# Designing a minibinder against an ASCH domain-containing protein

Target, an ASCH domain-containing protein: MDHVAIMKKSWKLLPKIISGEKKIESRWYKTRCEAWGKVKARDTVYFKDSGEPVTVKAGVSKVMEFKDLDALKVREIIHRYGGKDGIGSSDLEYFCDWAKDKKYCILIFLSHPSYVTPFAVDKAGFGSARAWISIENINRIKIKNNHTKI

Starting binder: ETVIEKVLRLLRERGVNLTRDEAMDLLKVVFFGDDGQPPPAPTARLYKIQMEEVVDELSPEERREQRRLLEEYQ

Co-folded model of the target and the binder:
Amino acid sequence: MDHVAIMKKSWKLLPKIISGEKKIESRWYKTRCEAWGKVKARDTVYFKDSGEPVTVKAGVSKVMEFKDLDALKVREIIHRYGGKDGIGSSDLEYFCDWAKDKKYCILIFLSHPSYVTPFAVDKAGFGSARAWISIENINRIKIKNNHTKI
Amino acid sequence: ETVIEKVLRLLRERGVNLTRDEAMDLLKVVFFGDDGQPPPAPTARLYKIQMEEVVDELSPEERREQRRLLEEYQ
Repeated sequence: MDHVAIMKKSWKLLPKIISGEKKIESRWYKTRCEAWGKVKARDTVYFKDSGEPVTVKAGVSKVMEFKDLDALKVREIIHRYGGKDGIGSSDLEYFCDWAKDKKYCILIFLSHPSYVTPFAVDKAGFGSARAWISIENINRIKIKNNHTKI
Repeated sequence: ETVIEKVLRLLRERGVNLTRDEAMDLLKVVFFGDDGQPPPAPTARLYKIQMEEVVDELSPEERREQRRLLEEYQ
């Protein structure tokens, strides 16, 4: 399967994926999310910042899924994997506080990050507030010859 | 003045200086809640309460317009 990860532009994480500093994409939820059980090794993740086209892709080398989390387990995951997720050491406690009430975590290990020719995606039908799309093939949602909603 | 320009101005009156991208990312959290990602940049996260106050000062029409822009921005 192919996936689109929509990133918060202010975090400037796409360069960290390309450089190899960020080797994990994490997603955290109070309830089981759309992506739960859908991301597998050998899938492709396409990355875009909000308001921008897709510019980066990476392969999935491994997926770890955690359920029934409590604040202590959340802290353990963030301290163990936060560096590879691109969380600076000075920000770990802040992130622990944010995630302390999450019950589910998906860690997506990234391989072979590369730039792609930029393309926009059609997000119709996936909910305007969602930051993750899973689809059989990315070509089903590529927008051709379109400057709207890049 | 656009709604985002008003939001940035009201934040500056409270001593909060965000870039447009930081403000847009923080507004997404205020309007839509958490989307499964780690919080916005730590600086923007620290100002969430002030952003909520600013959003509360917007008219219903201004809030609808800002929500529409955030949906398009995503």

All structures and changes in binding described here are predictions, not measurements.

## The central loop and its flanking helices

Design 1. Is p.Pro39Asp + p.Arg45Met in the binder predicted to weaken binding?

Result: Yes, relative to the starting binder, the initial baseline. There, Pro39 rests on target Trp98 and hydrogen-bonds through its backbone to target Trp11, while Arg45 lies against target Tyr94. The variant cannot be placed reliably, so its contacts are unknown.

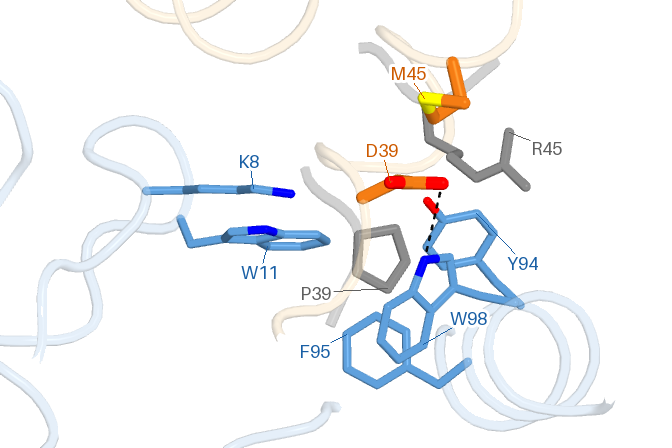
The p.Pro39Asp + p.Arg45Met sites near target Trp11, Tyr94 and Trp98, with old side chains gray, new ones orange and target residues blue. Only one of the repeated predictions is pictured each time, with dashes for its possible hydrogen bonds; the description keeps to bonds found in a majority of the models.

Design 2. Is p.Asp25Leu + p.Pro38Trp expected to bind worse than the baseline?

Result: Yes, it is. Leucine cannot reproduce Asp25's hydrogen bonds to target Lys9 and Ser10. Trp38 gives up proline's contact with target Trp98 and reaches Trp11, Leu13 and Ile87, but the pose shifts and binder Asp21 loses its salt bridge to target Lys9.

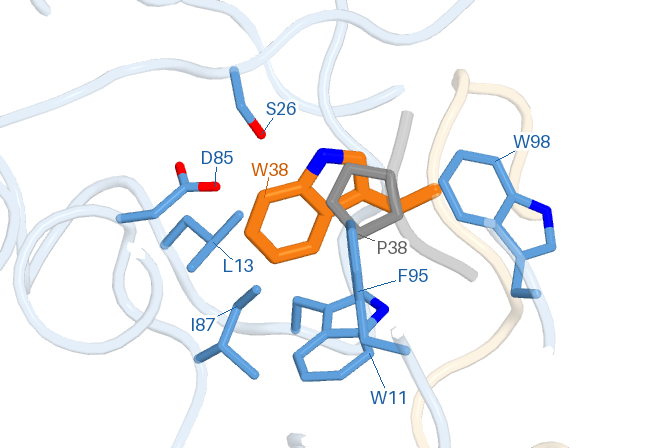
The p.Pro38Trp site among target Trp11, Leu13, Ile87 and Phe95.

Design 3. Does p.Asp34Ser + p.Pro39Arg give tighter modelled binding than the baseline?

Result: No, looser. Ser34 lacks aspartate's salt bridge to target Lys102. Arg39 leaves target Trp98 and pairs with target Asp85, but the nearby positive charge of target Lys22 may offset that gain.

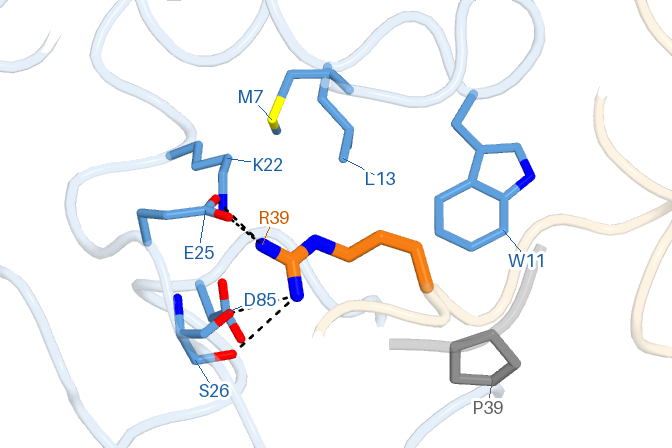
The p.Pro39Arg site with target Trp11, Lys22 and Asp85.

Design 4. What is the predicted effect of p.Asp25Ile + p.Gln37Phe on binding?

Result: About neutral, and the baseline stays. The hydrogen bonds of Asp25 to target Lys9 and Ser10 disappear, as do Gln37's bond to target Ile6 and binder Asp21's salt bridge. Phe37 settles among target Trp11, Leu13, Ile87 and Phe95, where hydrophobic contact may compensate.

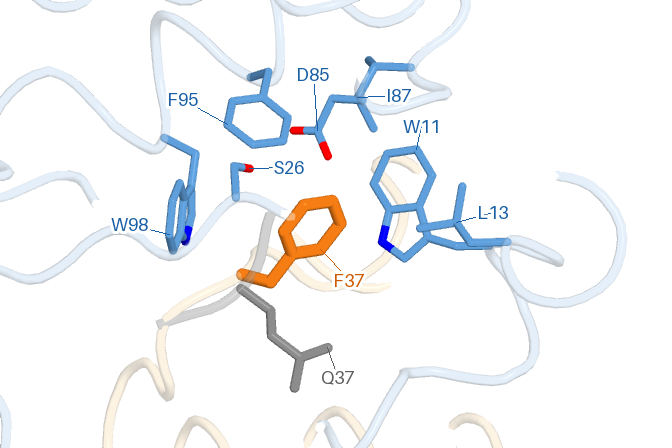
The p.Gln37Phe site among target Trp11, Leu13, Ile87 and Phe95.

Design 5. Is computed binding worse or better with p.Val29Ile + p.Ala41Ser?

Result: Better, and both substitutions enter the baseline. The larger Ile29 presses against target Lys8, which valine only grazed. Position 41 moves from brushing target Trp11 to brushing Asp91 and Tyr94. Binder Pro38 gains contact with target Trp28, and binder Pro39 and Ala44 with target Trp11, suggesting a better-seated loop. Neither substitution can be credited alone.

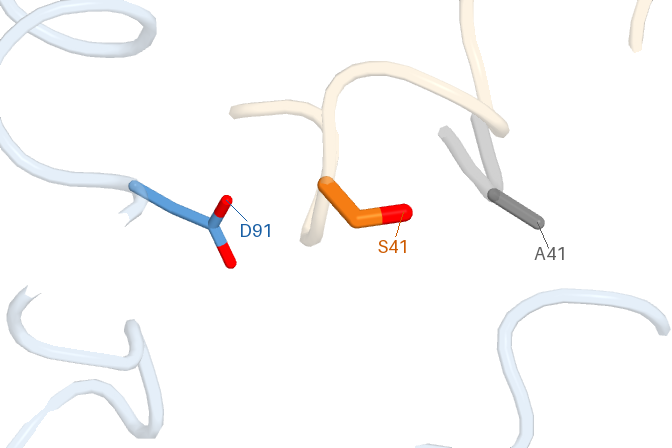
The p.Ala41Ser site near target Asp91, with the old binder overlaid on the new pose.

Design 6. Is the predicted effect of p.Pro42Met + p.Arg45Leu on affinity positive, negative or null?

Result: Strongly negative. In the baseline both residues lean on target Tyr94, and Arg45 also meets target Trp98 and forms a salt bridge with target Asp97. No dependable pose emerges to show what the replacements do.

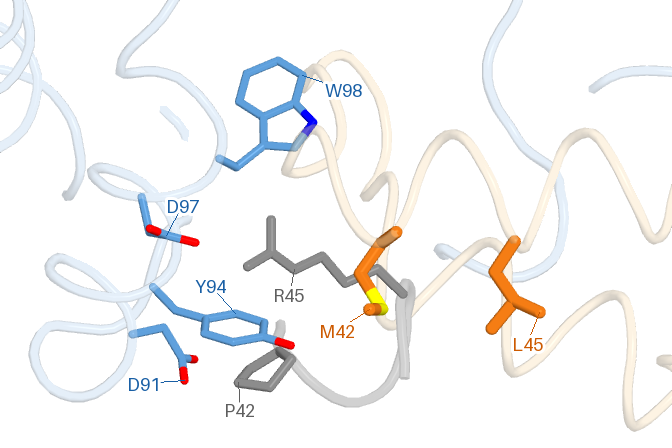
The p.Pro42Met + p.Arg45Leu variant overlaid on the earlier pose, near target Tyr94, Asp97 and Trp98.

## The C-terminus, the loop and the adjoining helices

Design 7. Does p.Asp56Lys + p.Gln74Leu weaken predicted binding?

Result: Yes, it does. Position 56 has no lasting target contact in either form. Gln74 hydrogen-bonds to target Lys48, Ser50, Lys123 and Ala129; nonpolar Leu74 keeps only the backbone bond to Lys123, a plausible source of the loss.

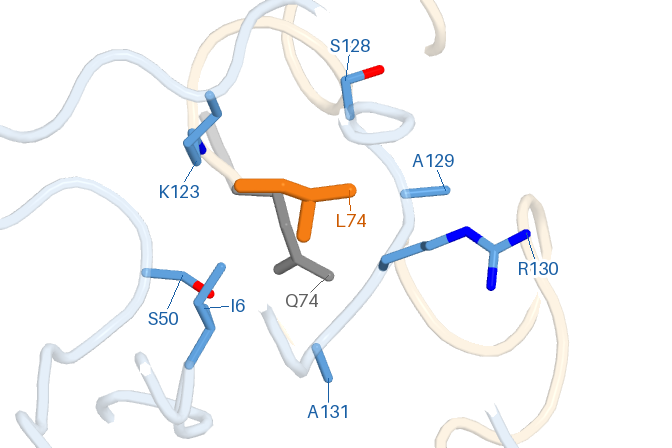
The p.Gln74Leu site with target Ser50, Lys123 and Ala129.

Design 8. Is p.Asp25Glu + p.Pro40Tyr modelled as a worse binder than the baseline?

Result: Yes, worse. Glu25 retains aspartate's hydrogen bonds. Tyr40 extends beyond proline's partner, target Trp11, to meet target Leu13, Ile87 and Phe95 and hydrogen-bond with Lys22 and Asp85. However, binder Asp35 loses its salt bridge to target Lys8, and binder Asp21 and Glu22 lose packing, which may outweigh the gains.

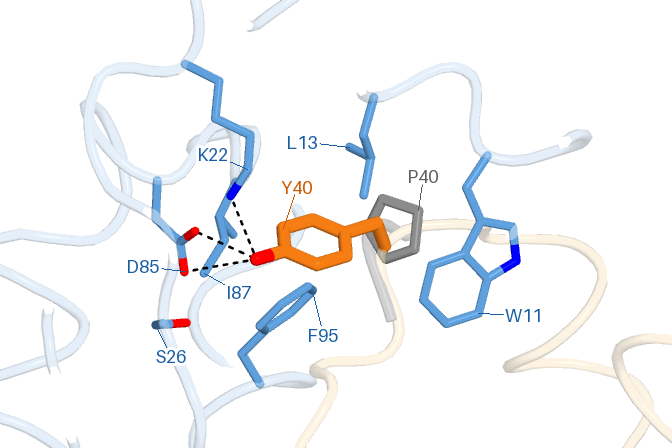
The p.Pro40Tyr site with target Trp11, Lys22, Asp85 and Phe95.

Design 9. Is p.Pro42Asn + p.Gln74Leu expected to bind more tightly than the baseline?

Result: No, less tightly. Asn42 keeps proline's contact with target Tyr94, but Leu74 loses the terminal hydrogen bonds and merely rests on target Ser128. This again suggests that the polar terminus matters, although its substitution is not isolated.

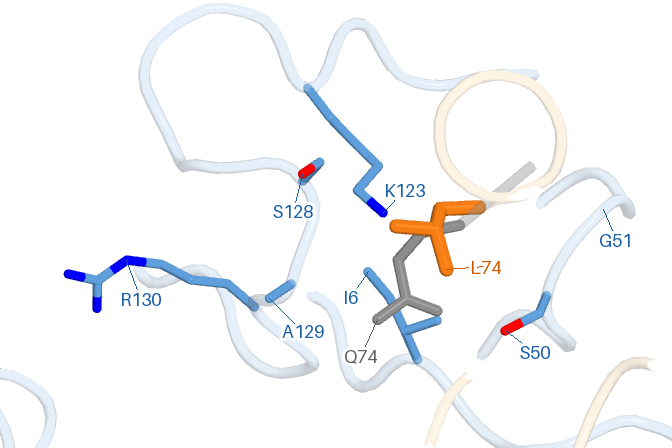
The p.Gln74Leu site with target Ser50, Lys123 and Ser128.

Design 10. How does p.Arg45Pro + p.Leu46Ala affect predicted binding?

Result: Favourably, and both substitutions join the baseline. Pro45 only skims target Tyr94, giving up arginine's contact with target Trp98 and salt bridge to Asp97. Position 46 has no stable target contact before or after. The contacts do not explain the gain; an effect on the shape of the binder's third helix is possible.

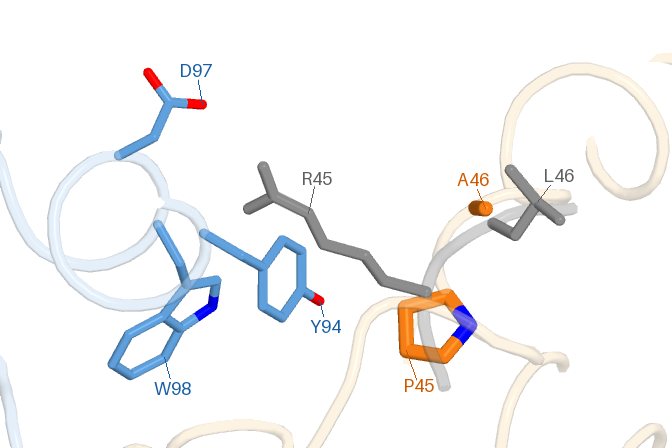
The p.Arg45Pro + p.Leu46Ala sites with target Tyr94, Asp97 and Trp98.

Design 11. Is modelled binding worse or better with p.Pro38Tyr + p.Tyr73Ile?

Result: Far worse. Baseline Pro38 nestles against target Trp28, Phe95 and Trp98, while Tyr73 covers target Ser50 and Gly51. The variant has no trustworthy pose. Proline's compact ring often suits aromatic surfaces, but either substitution could be responsible.

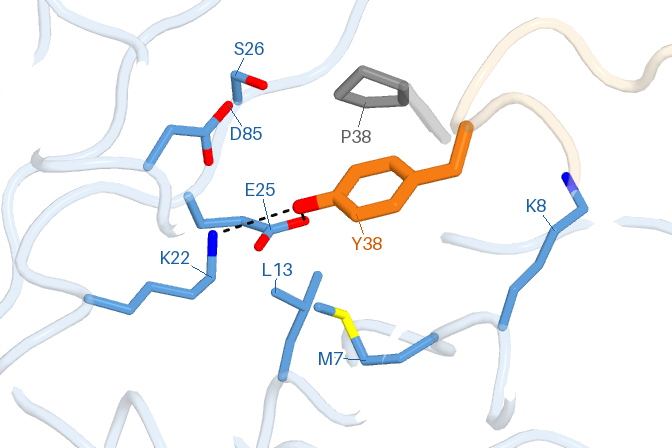
The p.Pro38Tyr site with target Leu13, Lys22, Glu25 and Asp85.

Design 12. Is the computed effect of p.Pro42Ile + p.Tyr73Leu on affinity positive, negative or null?

Result: Negative. Ile42 stays on target Tyr94 but loses Asp91. Leu73 preserves the backbone bond to target Gly51, yet lacks tyrosine's packing over target Ser50 and Gly51. A flat ring may cover these small residues better than a branched chain.

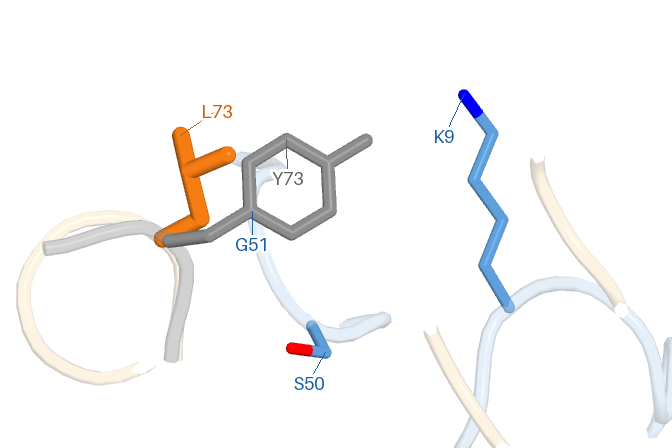
The p.Tyr73Leu site with target Lys9, Ser50 and Gly51.

## The second helix and the central loop

Design 13. Is p.Ile29Val + p.Ser41Ala expected to weaken binding?

Result: Yes, it is. With the starting residues restored, Val29 scarcely reaches target Lys8. Ala41 packs against target Trp11 and Tyr94 more than serine does, but binder Pro38 loses its packing with target Trp28, as do binder Pro39 and Pro40 with target Trp11. This supports the idea that the Ile29 and Ser41 pair helps seat the loop.

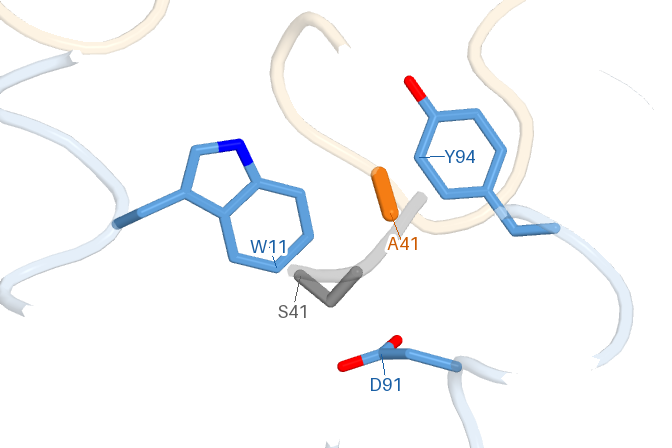
The p.Ser41Ala site with target Trp11, Asp91 and Tyr94.

Design 14. Is p.Asp25Glu + p.Ser41Ala predicted to bind worse than the baseline?

Result: Yes, far worse. Baseline Asp25 hydrogen-bonds to target Lys9 and Ser10, while Ser41 hardly meets the target. Each substitution also appears in a milder loss (designs 8 and 13), but with no reliable pose here, the size of this drop is unexplained.

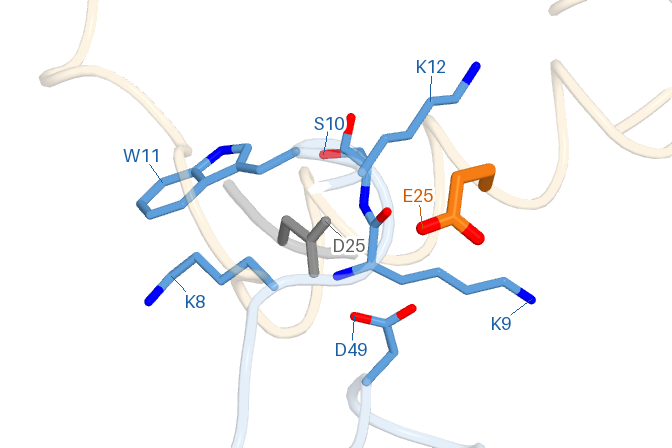
The p.Asp25Glu site near target Lys8, Lys9 and Ser10, with the variant overlaid on the earlier pose.

Design 15. Does p.Gly36Ile + p.Gln37Met give tighter computed binding than the baseline?

Result: No, much looser. Gly36 forms a backbone hydrogen bond with target Trp28, and Gln37 bonds to the backbone of target Ile6. The variant's placement is uncertain. Because design 4 tolerates replacing Gln37, suspicion falls on Ile36, which may not allow glycine's backbone shape.

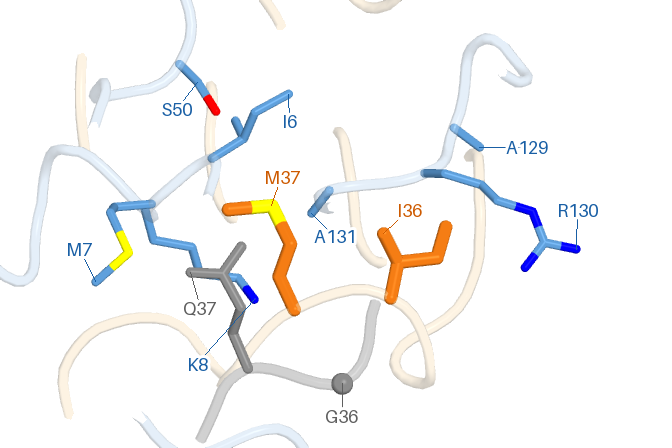
The p.Gly36Ile + p.Gln37Met sites with target Ile6, Lys8 and Arg130.

## The C-terminal contacts and the surface around target Lys8

Design 16. What is the predicted effect of p.Ile29Trp + p.Tyr73Asn on binding?

Result: Unfavourable. Bulky Trp29 contacts target Trp98 instead of Lys8. Asn73, like leucine earlier, holds the backbone bond but loses the packing against target Ser50 and Gly51. Binder Gln74 also loses its bond to target Lys123.

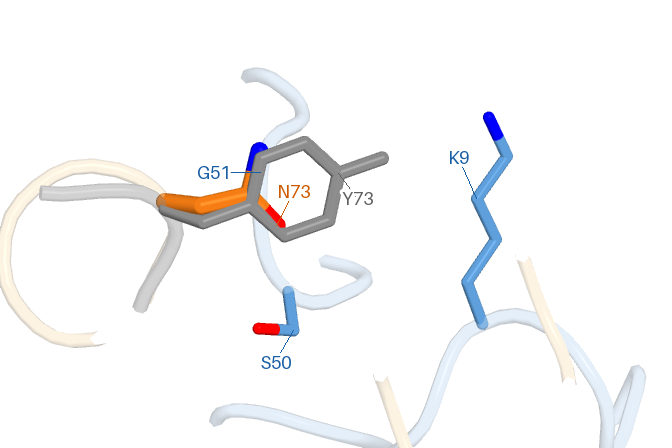
The p.Tyr73Asn site with target Lys9, Ser50 and Gly51.

Design 17. Is expected binding worse or better with p.Ser41Tyr + p.Gln74Trp?

Result: Far worse. Tyr41, like serine, makes only glancing contact. Trp74 spreads over target Ile6, Lys8, Ser50 and Ala129 but forfeits hydrogen bonds to target Lys48, Ser50 and Arg130. Bulk may be a poor substitute for those bonds, though Tyr41 could contribute.

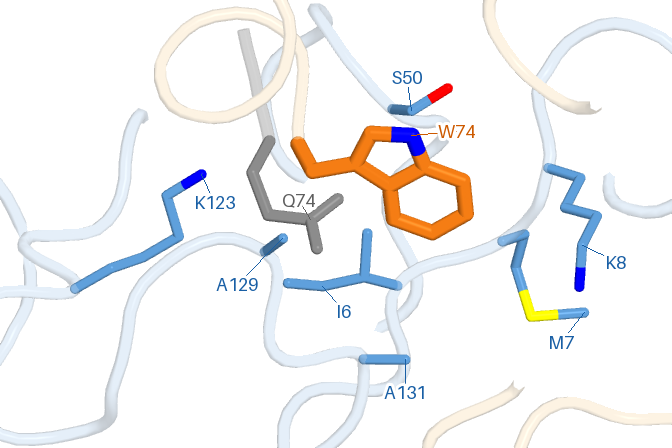
The p.Gln74Trp site with target Ile6, Lys8, Ser50 and Ala129.

Design 18. Is the modelled effect of p.Asp35Tyr + p.Pro39Phe on affinity positive, negative or null?

Result: Strongly negative. Tyr35 lies against target Arg130 and Ala131 but cannot form aspartate's salt bridge with target Lys8. Phe39 keeps proline's partners, target Trp11, Tyr94 and Trp98. Lost charge pairing, lost loop rigidity or both may be the cause.

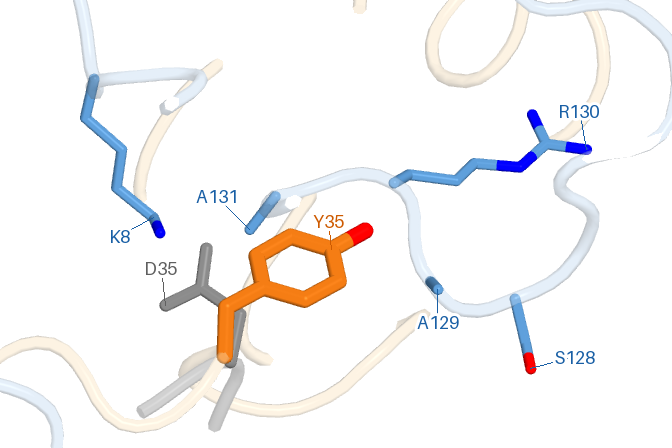
The p.Asp35Tyr site with target Lys8, Arg130 and Ala131.

Design 19. Does p.Asp35Asn + p.Gln74Asp weaken predicted binding?

Result: Yes, it does. Asn35 is close to aspartate in size but uncharged, and the salt bridge to target Lys8 vanishes. The shorter Asp74 keeps bonds to target Lys48, Ser50 and Lys123, but loses the packing with target Ile6 and the bond to Arg130.

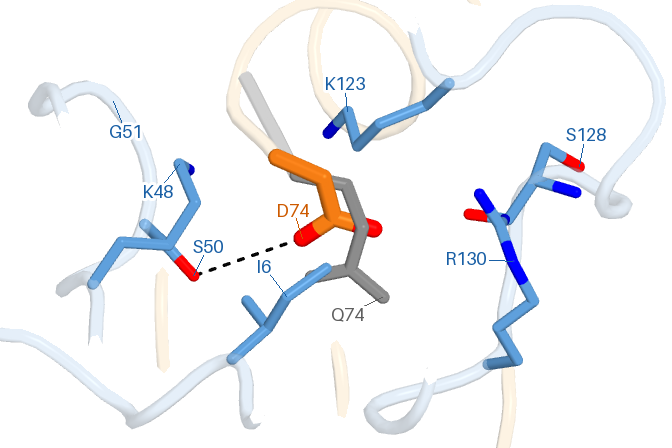
The p.Gln74Asp site with target Ile6, Lys48, Ser50 and Lys123.

## The whole interface

The best binder is design 10, which carries p.Val29Ile + p.Ala41Ser + p.Arg45Pro + p.Leu46Ala and is predicted to bind far better than the starting binder.

Final binder: ETVIEKVLRLLRERGVNLTRDEAMDLLKIVFFGDDGQPPPSPTAPAYKIQMEEVVDELSPEERREQRRLLEEYQ

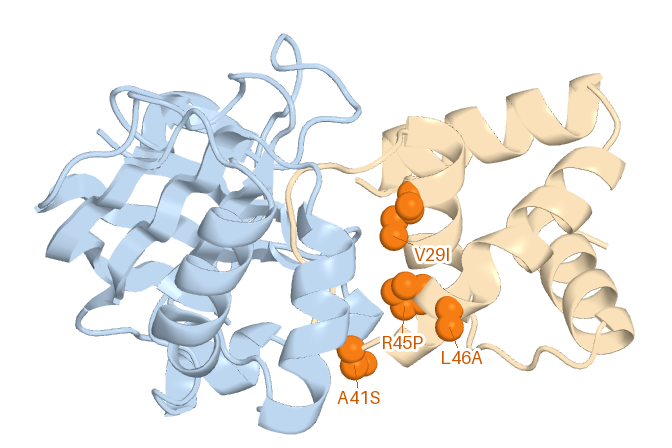
The final complex, with the target pale blue, the binder pale orange and side chains that differ from the start as orange spheres.

Around target Lys8, Lys9 and Ser10, the predictions favour acidic binder residues, Asp21, Asp25 and Asp35, beside a medium-sized hydrophobic Ile29. Replacing Asp25 breaks even only when isoleucine there is paired with Phe37.

In the binder's loop, they favour Asp34 facing target Lys102, Gly36 and Gln37 bonding to the target backbone, and prolines at 38, 39, 40 and nearby 42 against the aromatic surface of target Trp11, Trp28, Tyr94, Phe95 and Trp98. Small Ser41 is favoured together with Ile29, and Pro45 together with Ala46. At the binder's C-terminus, they favour aromatic Tyr73 over target Ser50 and Gly51, followed by a long, polar Gln74.

The changes to avoid, judging from these paired substitutions, are removing the loop's negative charges, replacing its glycine or prolines, and trading terminal hydrogen bonds for bulk. Extra contacts from a larger side chain do not by themselves improve predicted binding.